User: A phenylalanine in a loop sits beside the hydrophobic helix faces of this site, on a conserved protein from Sulfolobaceae. How does the 74-residue minibinder meet it?

Target: MKLEEEILKFLKDMSAKEEELEFLIINLFRPQLENKGIKLGKIRREYMVDDVGVLQVGYVLPIIYYEEGDKLYLFVSKNFADYGAIEQLLIREKLLSGKFNKPILRFLVAFTIPKKYYELASKMGITVIAQNIIE

Starting binder: SREEEITRLAAELLSKVKTGTGTRLELKEIIVRLAHLASPMGKDVENVLFADDEDFDEDQRIMVGVMFVFSYVL

Structure prediction before any mutation:
Amino acid sequence: MKLEEEILKFLKDMSAKEEELEFLIINLFRPQLENKGIKLGKIRREYMVDDVGVLQVGYVLPIIYYEEGDKLYLFVSKNFADYGAIEQLLIREKLLSGKFNKPILRFLVAFTIPKKYYELASKMGITVIAQNIIE
Amino acid sequence: SREEEITRLAAELLSKVKTGTGTRLELKEIIVRLAHLASPMGKDVENVLFADDEDFDEDQRIMVGVMFVFSYVL
Repeated sequence: MKLEEEILKFLKDMSAKEEELEFLIINLFRPQLENKGIKLGKIRREYMVDDVGVLQVGYVLPIIYYEEGDKLYLFVSKNFADYGAIEQLLIREKLLSGKFNKPILRFLVAFTIPKKYYELASKMGITVIAQNIIE
Repeated sequence: SREEEITRLAAELLSKVKTGTGTRLELKEIIVRLAHLASPMGKDVENVLFADDEDFDEDQRIMVGVMFVFSYVL
């Protein structure tokens, strides 16, 4: 197996720890995020409970976001982003929208993302910040 | 060459991570060298690896560093 194939497999296999590391991943993109006007110092990681049943009453999700002016800025970060990353962002958005009545700007931050998922997220109006877009 | 050095360090890092044979310091040194060779974000990687933060331990920081530098080798 070529080195690149082994590395890709390793990156995909490390998904179990990504949720714990999400905030660290975001911090590595500080220059790119600040260039887009993102206030990294305002970003919070909070476990939110679905009190009203937008998803399921009592469901708990980690939400990485901040509020500024009339808008919310919502983040998902991944080592390797695929369709599941987009789903996670949409689920978190639905919960957050149940807590606030503000427009939500959505950000997907990834070390690696296949081009097809980069394009899909972009078409959905998600801002993708990626180090490496692969075929 | 620069690309040959990147490939060599990436292979070494992968082997050490998969086999558990590298010390934390050895892993950080390889990660930092790779980050500076492969990316303009070498300083940012150093800051993450050597930060003192109650929320994340050294092994978590090393893992983020590994994921970052591996994404550049692809």

Expert: That phenylalanine is target F111, and binder M67, F68 and S71, all in helix 4, gather around it. The same helix lies against target I7, F10, L11, L21 and L28, with helices 1 and 3 adding contacts. All structures and outcomes here come from computation, not from experimental measurement.

User: Binder V64, in helix 4, nestles among target L21, L24, I25 and L28. What does V64G do?

Expert: The candidate ranks lower. Glycine only grazes target E20, L21 and L24, so it probably leaves a hydrophobic hollow unfilled, and it may also loosen the helix.

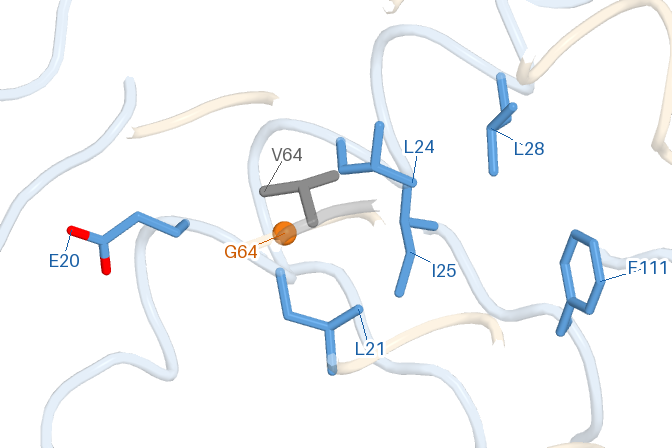
V64G near target L21, L24, I25 and L28, with the old side chain gray, the new one orange and target residues blue. In every panel, a dashed line is a polar contact in that particular model; the discussion ignores those that don't recur across predictions.

User: L74, at the binder's tail, touches target E4, I7 and L8. What about L74F?

Expert: The ranking is essentially unchanged, so the start remains the best design so far. Of those contacts, phenylalanine keeps only target I7, suggesting that the tail need not fit precisely.

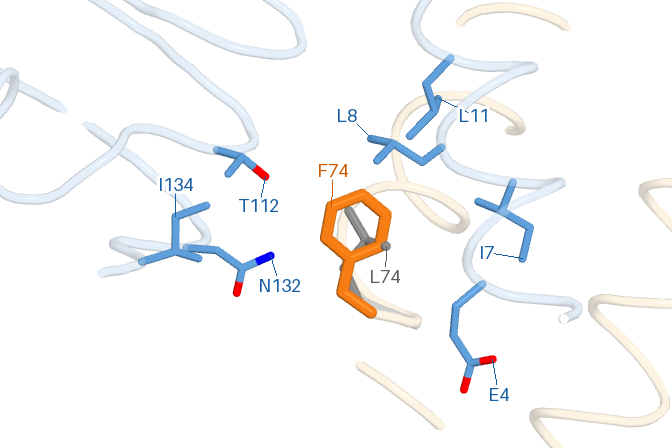
L74F beside target E4, I7 and L8.

User: Y72, in binder helix 4, rests against target Q131. How does Y72Q fare?

Expert: The modelled interaction gets much stronger, making this the best design so far. Glutamine only brushes target F111, T112, Q131 and N132, but binder P40 and M41 now reach Q131, and binder V48 meets target L24. Removing the bulky ring may let neighbouring parts settle closer.

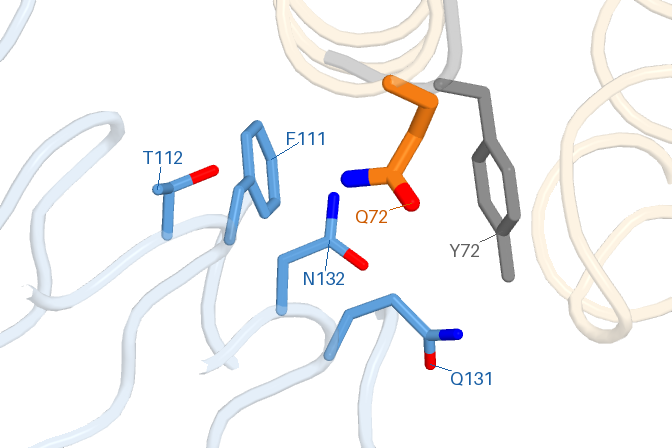
Y72Q with target F111, T112, Q131 and N132.

User: With Q72 carried forward, binder loop residue F56 lies on target F23 and L24. What happens with F56V?

Expert: This candidate is less likely to bind, by the model. Valine keeps target L24 but loses F23, and binder V48 slips off L24. The shorter side chain probably cannot span the patch.

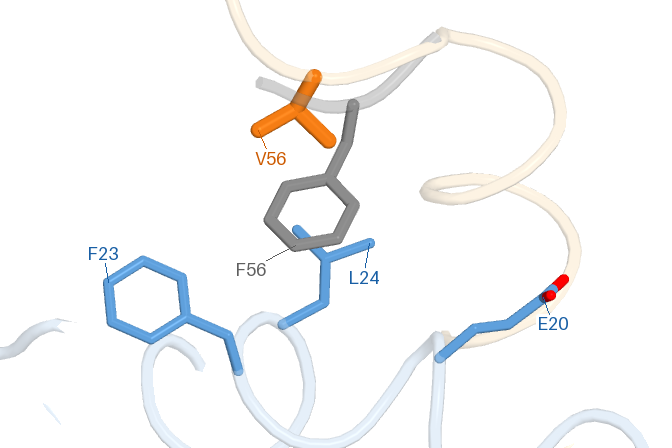
F56V near target F23 and L24.

User: F68, in binder helix 4, contacts target L28, F111 and Q131. And F68I?

Expert: It ranks far lower. The binder gets no reliable placement, so there are no new contacts to interpret. Possibly a branched side chain cannot replace the broad, flat ring.

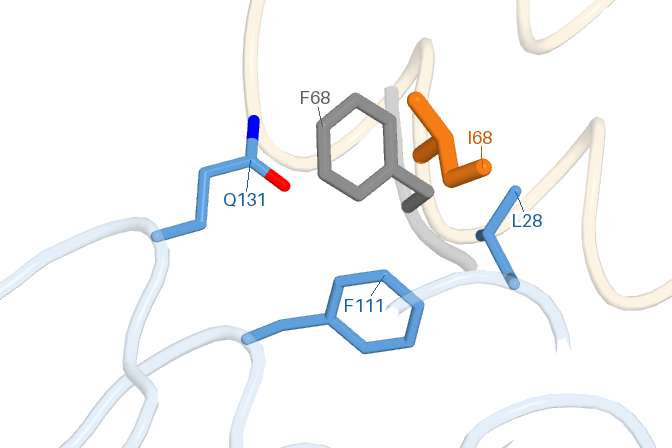
F68I with target L28, F111 and Q131.

User: Binder Q60, in helix 4, leans on target L21. What follows from Q60T?

Expert: The modelled interaction gets much weaker. Threonine still touches target L21, and binder D44 gains a salt bridge to target R30, but the binder's P40 and M41 loop loses target Q131 and F29. Threonine suits helices poorly and might shift the fit, though the local contact does not explain the drop.

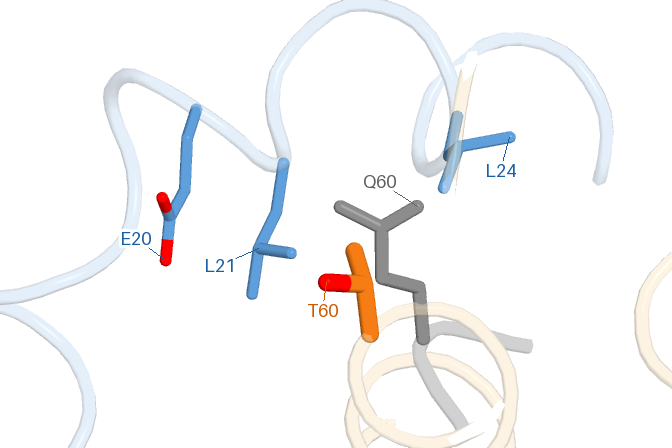
Q60T beside target E20, L21 and L24.

User: Binder loop residue M41 touches target L28, F29 and Q131, while M63 in helix 4 touches target F10, M14 and L21. What do M41V and M63F do together?

Expert: By the model, the candidate is far less likely to bind. Its position on the target is uncertain. Valine could be too short or phenylalanine too rigid, but neither mutation can be blamed individually.

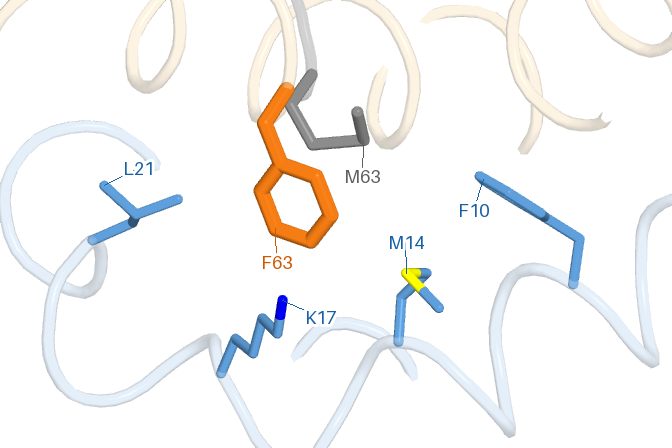
M63F among target F10, M14 and L21.

User: Binder F56 covers target F23 and L24, and M67 in helix 4 meets target L11 and N79. How about F56I with M67K?

Expert: The pair ranks far lower, and no dependable arrangement emerges. Burying lysine's charge near target L11 could be costly, and isoleucine may lack reach much as valine seems to. Their effects cannot be separated.

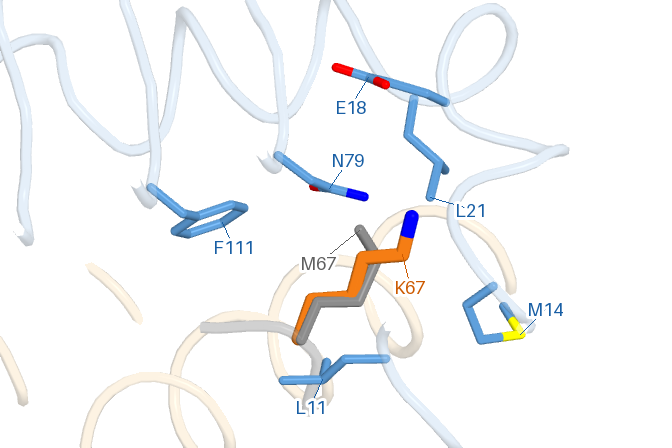
M67K near target L11, M14, N79 and F111.

User: Back at binder F68, against target L28, F111 and Q131, what does F68G give?

Expert: A much weaker modelled interaction. Glycine hardly reaches target F111 and Q131, and loses L28. Together with the isoleucine result, this suggests that the ring is needed to bridge these residues.

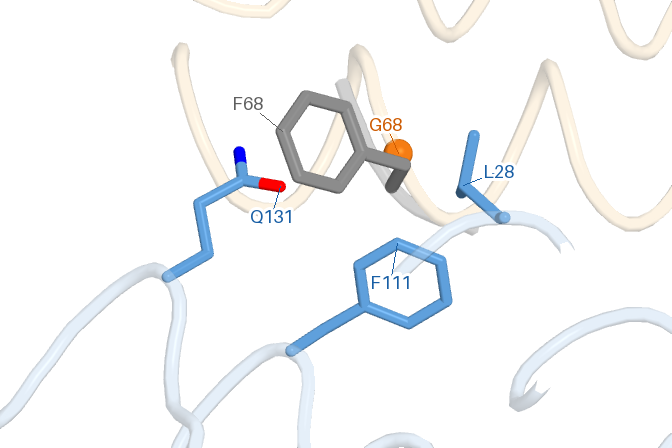
F68G with target L28, F111 and Q131.

User: Binder F56 sits on target F23 and L24, and binder Q60 on target L21. What if F56L comes with Q60Y?

Expert: That candidate ranks far lower. Leucine retains only target L24, tyrosine lies against target E20 and L21, and binder M41 loses target F29 and Q131. Losing F23 again may contribute, but so may the tyrosine's bulk.

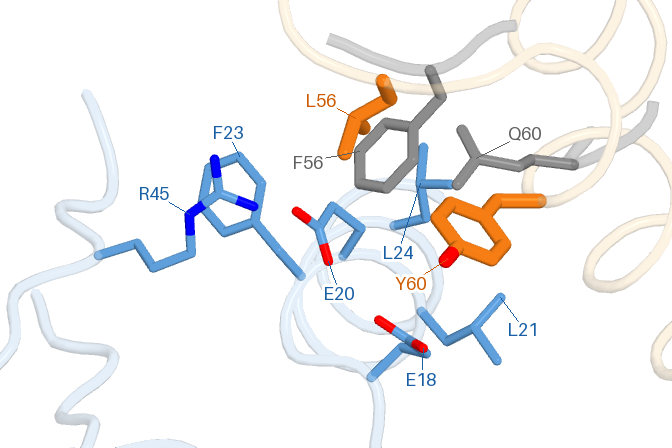
Q60Y and F56L beside target E20, L21, F23 and L24.

User: In binder helix 3, V45 touches target L28, and V48 touches target L24 and L28. What comes of V45E plus V48Y?

Expert: Binding becomes far less likely, by the model. Glutamate stays against target L28 and tyrosine adds target N27, while binder M41 loses L28 and binder K18 loses its salt bridge to target E6. A charge pressed against leucine is a plausible cost, although the tyrosine could share responsibility.

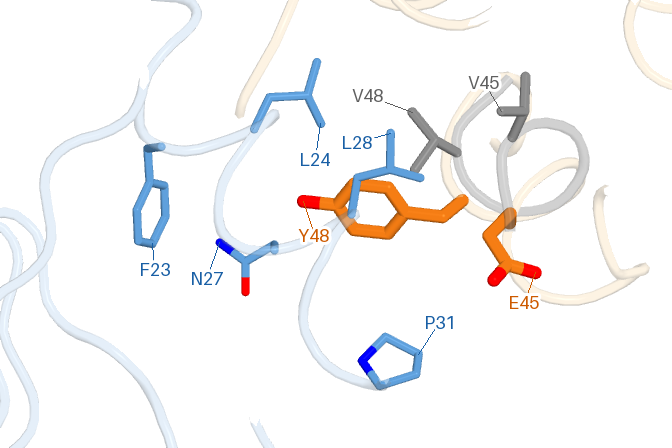
V48Y and V45E near target L24, N27 and L28.

User: Binder loop residue S39 just skims target Q131. Does S39Q change anything?

Expert: The modelled interaction gets weaker. Glutamine makes no fuller contact, and binder P40 and M41 both lose target Q131. The longer side chain may disturb how this loop sits.

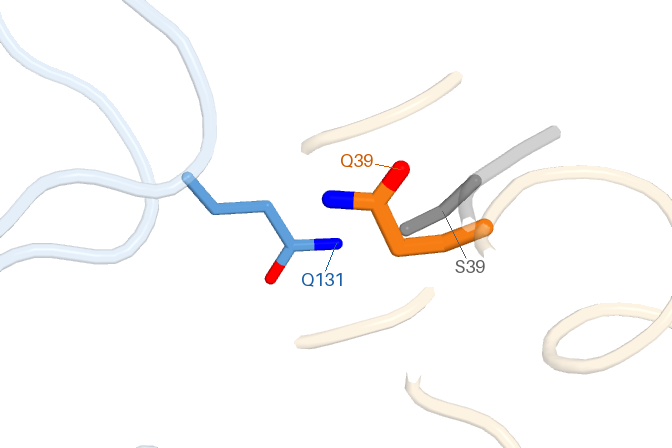
S39Q beside target Q131.

User: S71, in binder helix 4, touches target F111. What is the result of S71H?

Expert: It ranks far higher and becomes the best design so far. Histidine fits among target L11, N79, F80 and F111, hydrogen bonds to N79 and T112, and has a backbone hydrogen bond to N132. Binder Q60 also gains a hydrogen bond to target E20. The polar ring probably fills a partly hydrophobic, partly polar pocket that serine leaves open.

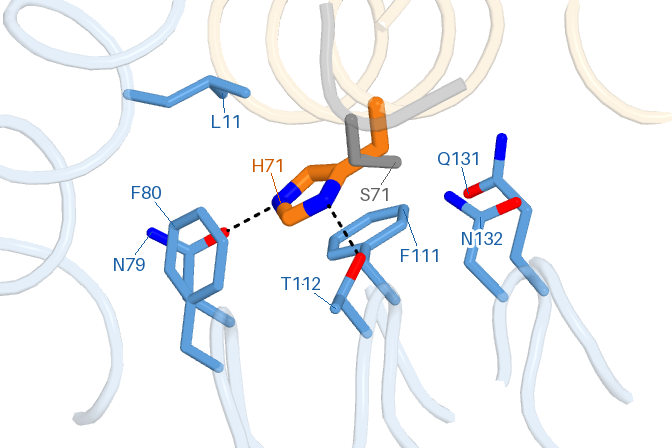
S71H among target L11, N79, F80, F111 and T112.

User: With H71 and Q72 in place, binder V48 touches target L28, and R61 in helix 4 touches target L24. How do V48F and R61K fare?

Expert: The modelled interaction gets stronger, and both mutations join the best design so far. Phenylalanine spreads over target L24, N27 and L28, lysine keeps L24, and binder D44 gains a hydrogen bond to target Q32. The ring's wider coverage may help, but this pair does not reveal each mutation's share.

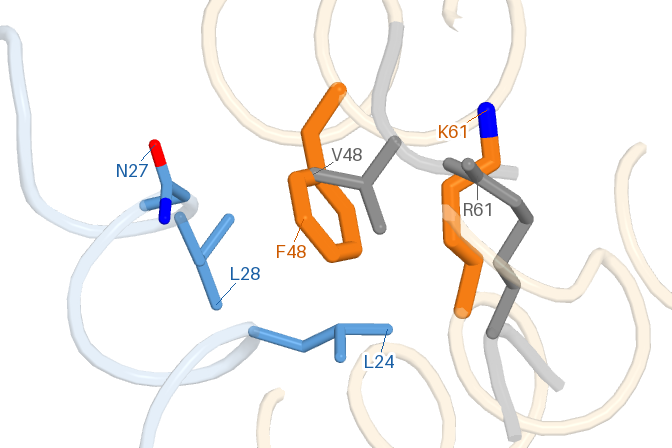
V48F and R61K with target L24, N27 and L28.

User: Binder M41 now touches target F29 and Q32, while binder H71 occupies its pocket, bonded to target N79 and T112. What about M41Y with H71L?

Expert: This candidate is much less likely to bind, by the model. Tyrosine keeps only target Q32. Leucine retains target L11 and F111 but none of histidine's hydrogen bonds. That loss is a likely cause, though the mutation at 41 may matter too.

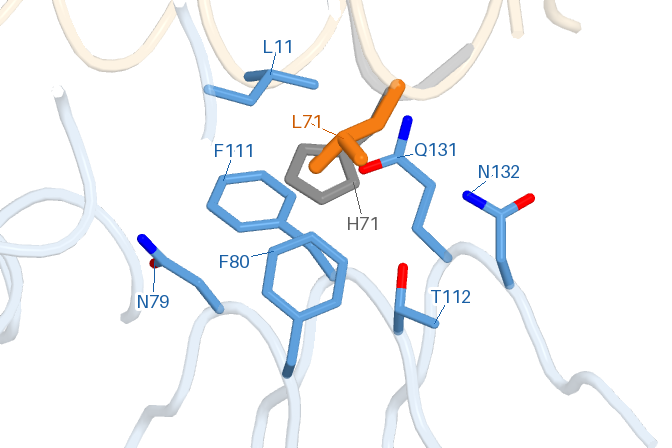
H71L near target L11, N79, F111 and T112.

User: Binder F48 lies across target L24, N27 and L28. What does F48N do?

Expert: It ranks lower. Asparagine leaves that patch and scarcely meets target P31, while binder V64 loses target L28. This supports a hydrophobic side chain at 48, without settling how much phenylalanine adds over valine.

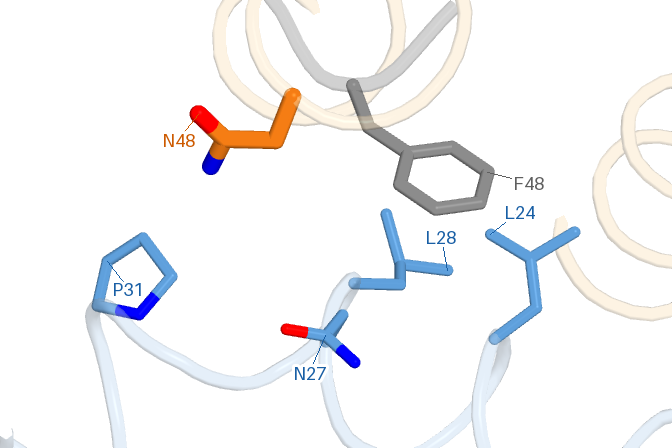
F48N with target L24, N27, L28 and P31.

User: Binder L74 currently contacts target E4, I7, L8 and L11. And L74W?

Expert: The modelled interaction stays about level, so leucine is retained. Tryptophan keeps target I7, L8 and L11 and trades E4 for F80. As with phenylalanine, the tail seems to accept extra bulk without benefiting.

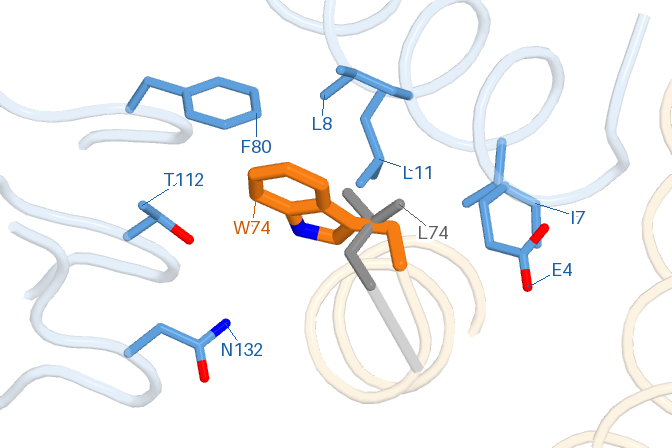
L74W beside target I7, L8, L11 and F80.

User: Which candidate is best overall?

Expert: The one carrying V48F, R61K, S71H and Y72Q. It ranks far higher than the start, and its interface is predicted with confidence. In this design, binder Q72 also hydrogen bonds to target Q131.

Its sequence: SREEEITRLAAELLSKVKTGTGTRLELKEIIVRLAHLASPMGKDVENFLFADDEDFDEDQKIMVGVMFVFHQVL

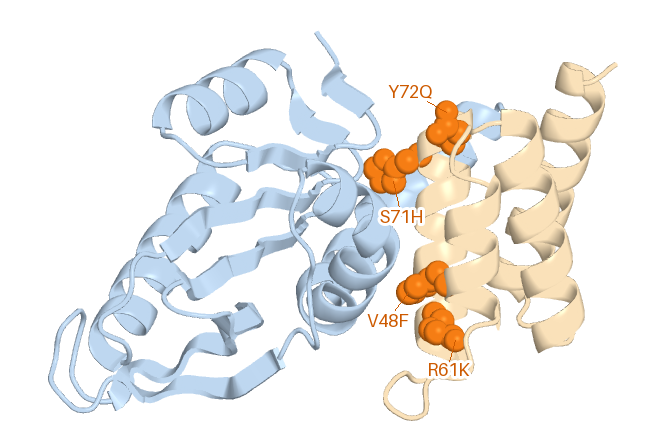
The whole final complex, with the target pale blue, the binder pale orange and side chains that differ from the start as orange spheres.

User: What does this target want from a binder?

Expert: The predictions favor a hydrophobic face on helix 4 with well-placed polar groups. Binder V64 fills the space by target L21, I25 and L28, and aromatic F68 bridges target L28 and F111. Binder M63, M67 and F70 extend this face, though none is varied alone. Histidine at 71 suits the pocket by target N79 and T112, and glutamine is preferred to tyrosine at 72 and to threonine at 60. Alongside, phenylalanines at binder 48 and 56 cover target F23, L24 and L28, while position 74 tolerates several large hydrophobic residues.

The predictions argue against shrinking binder 56, 64 or 68, making 48 small and polar, or lengthening S39 to glutamine. Charges at binder 45 or 67, and replacements of M41 or H71, also look unfavorable, but that evidence comes only from paired mutations.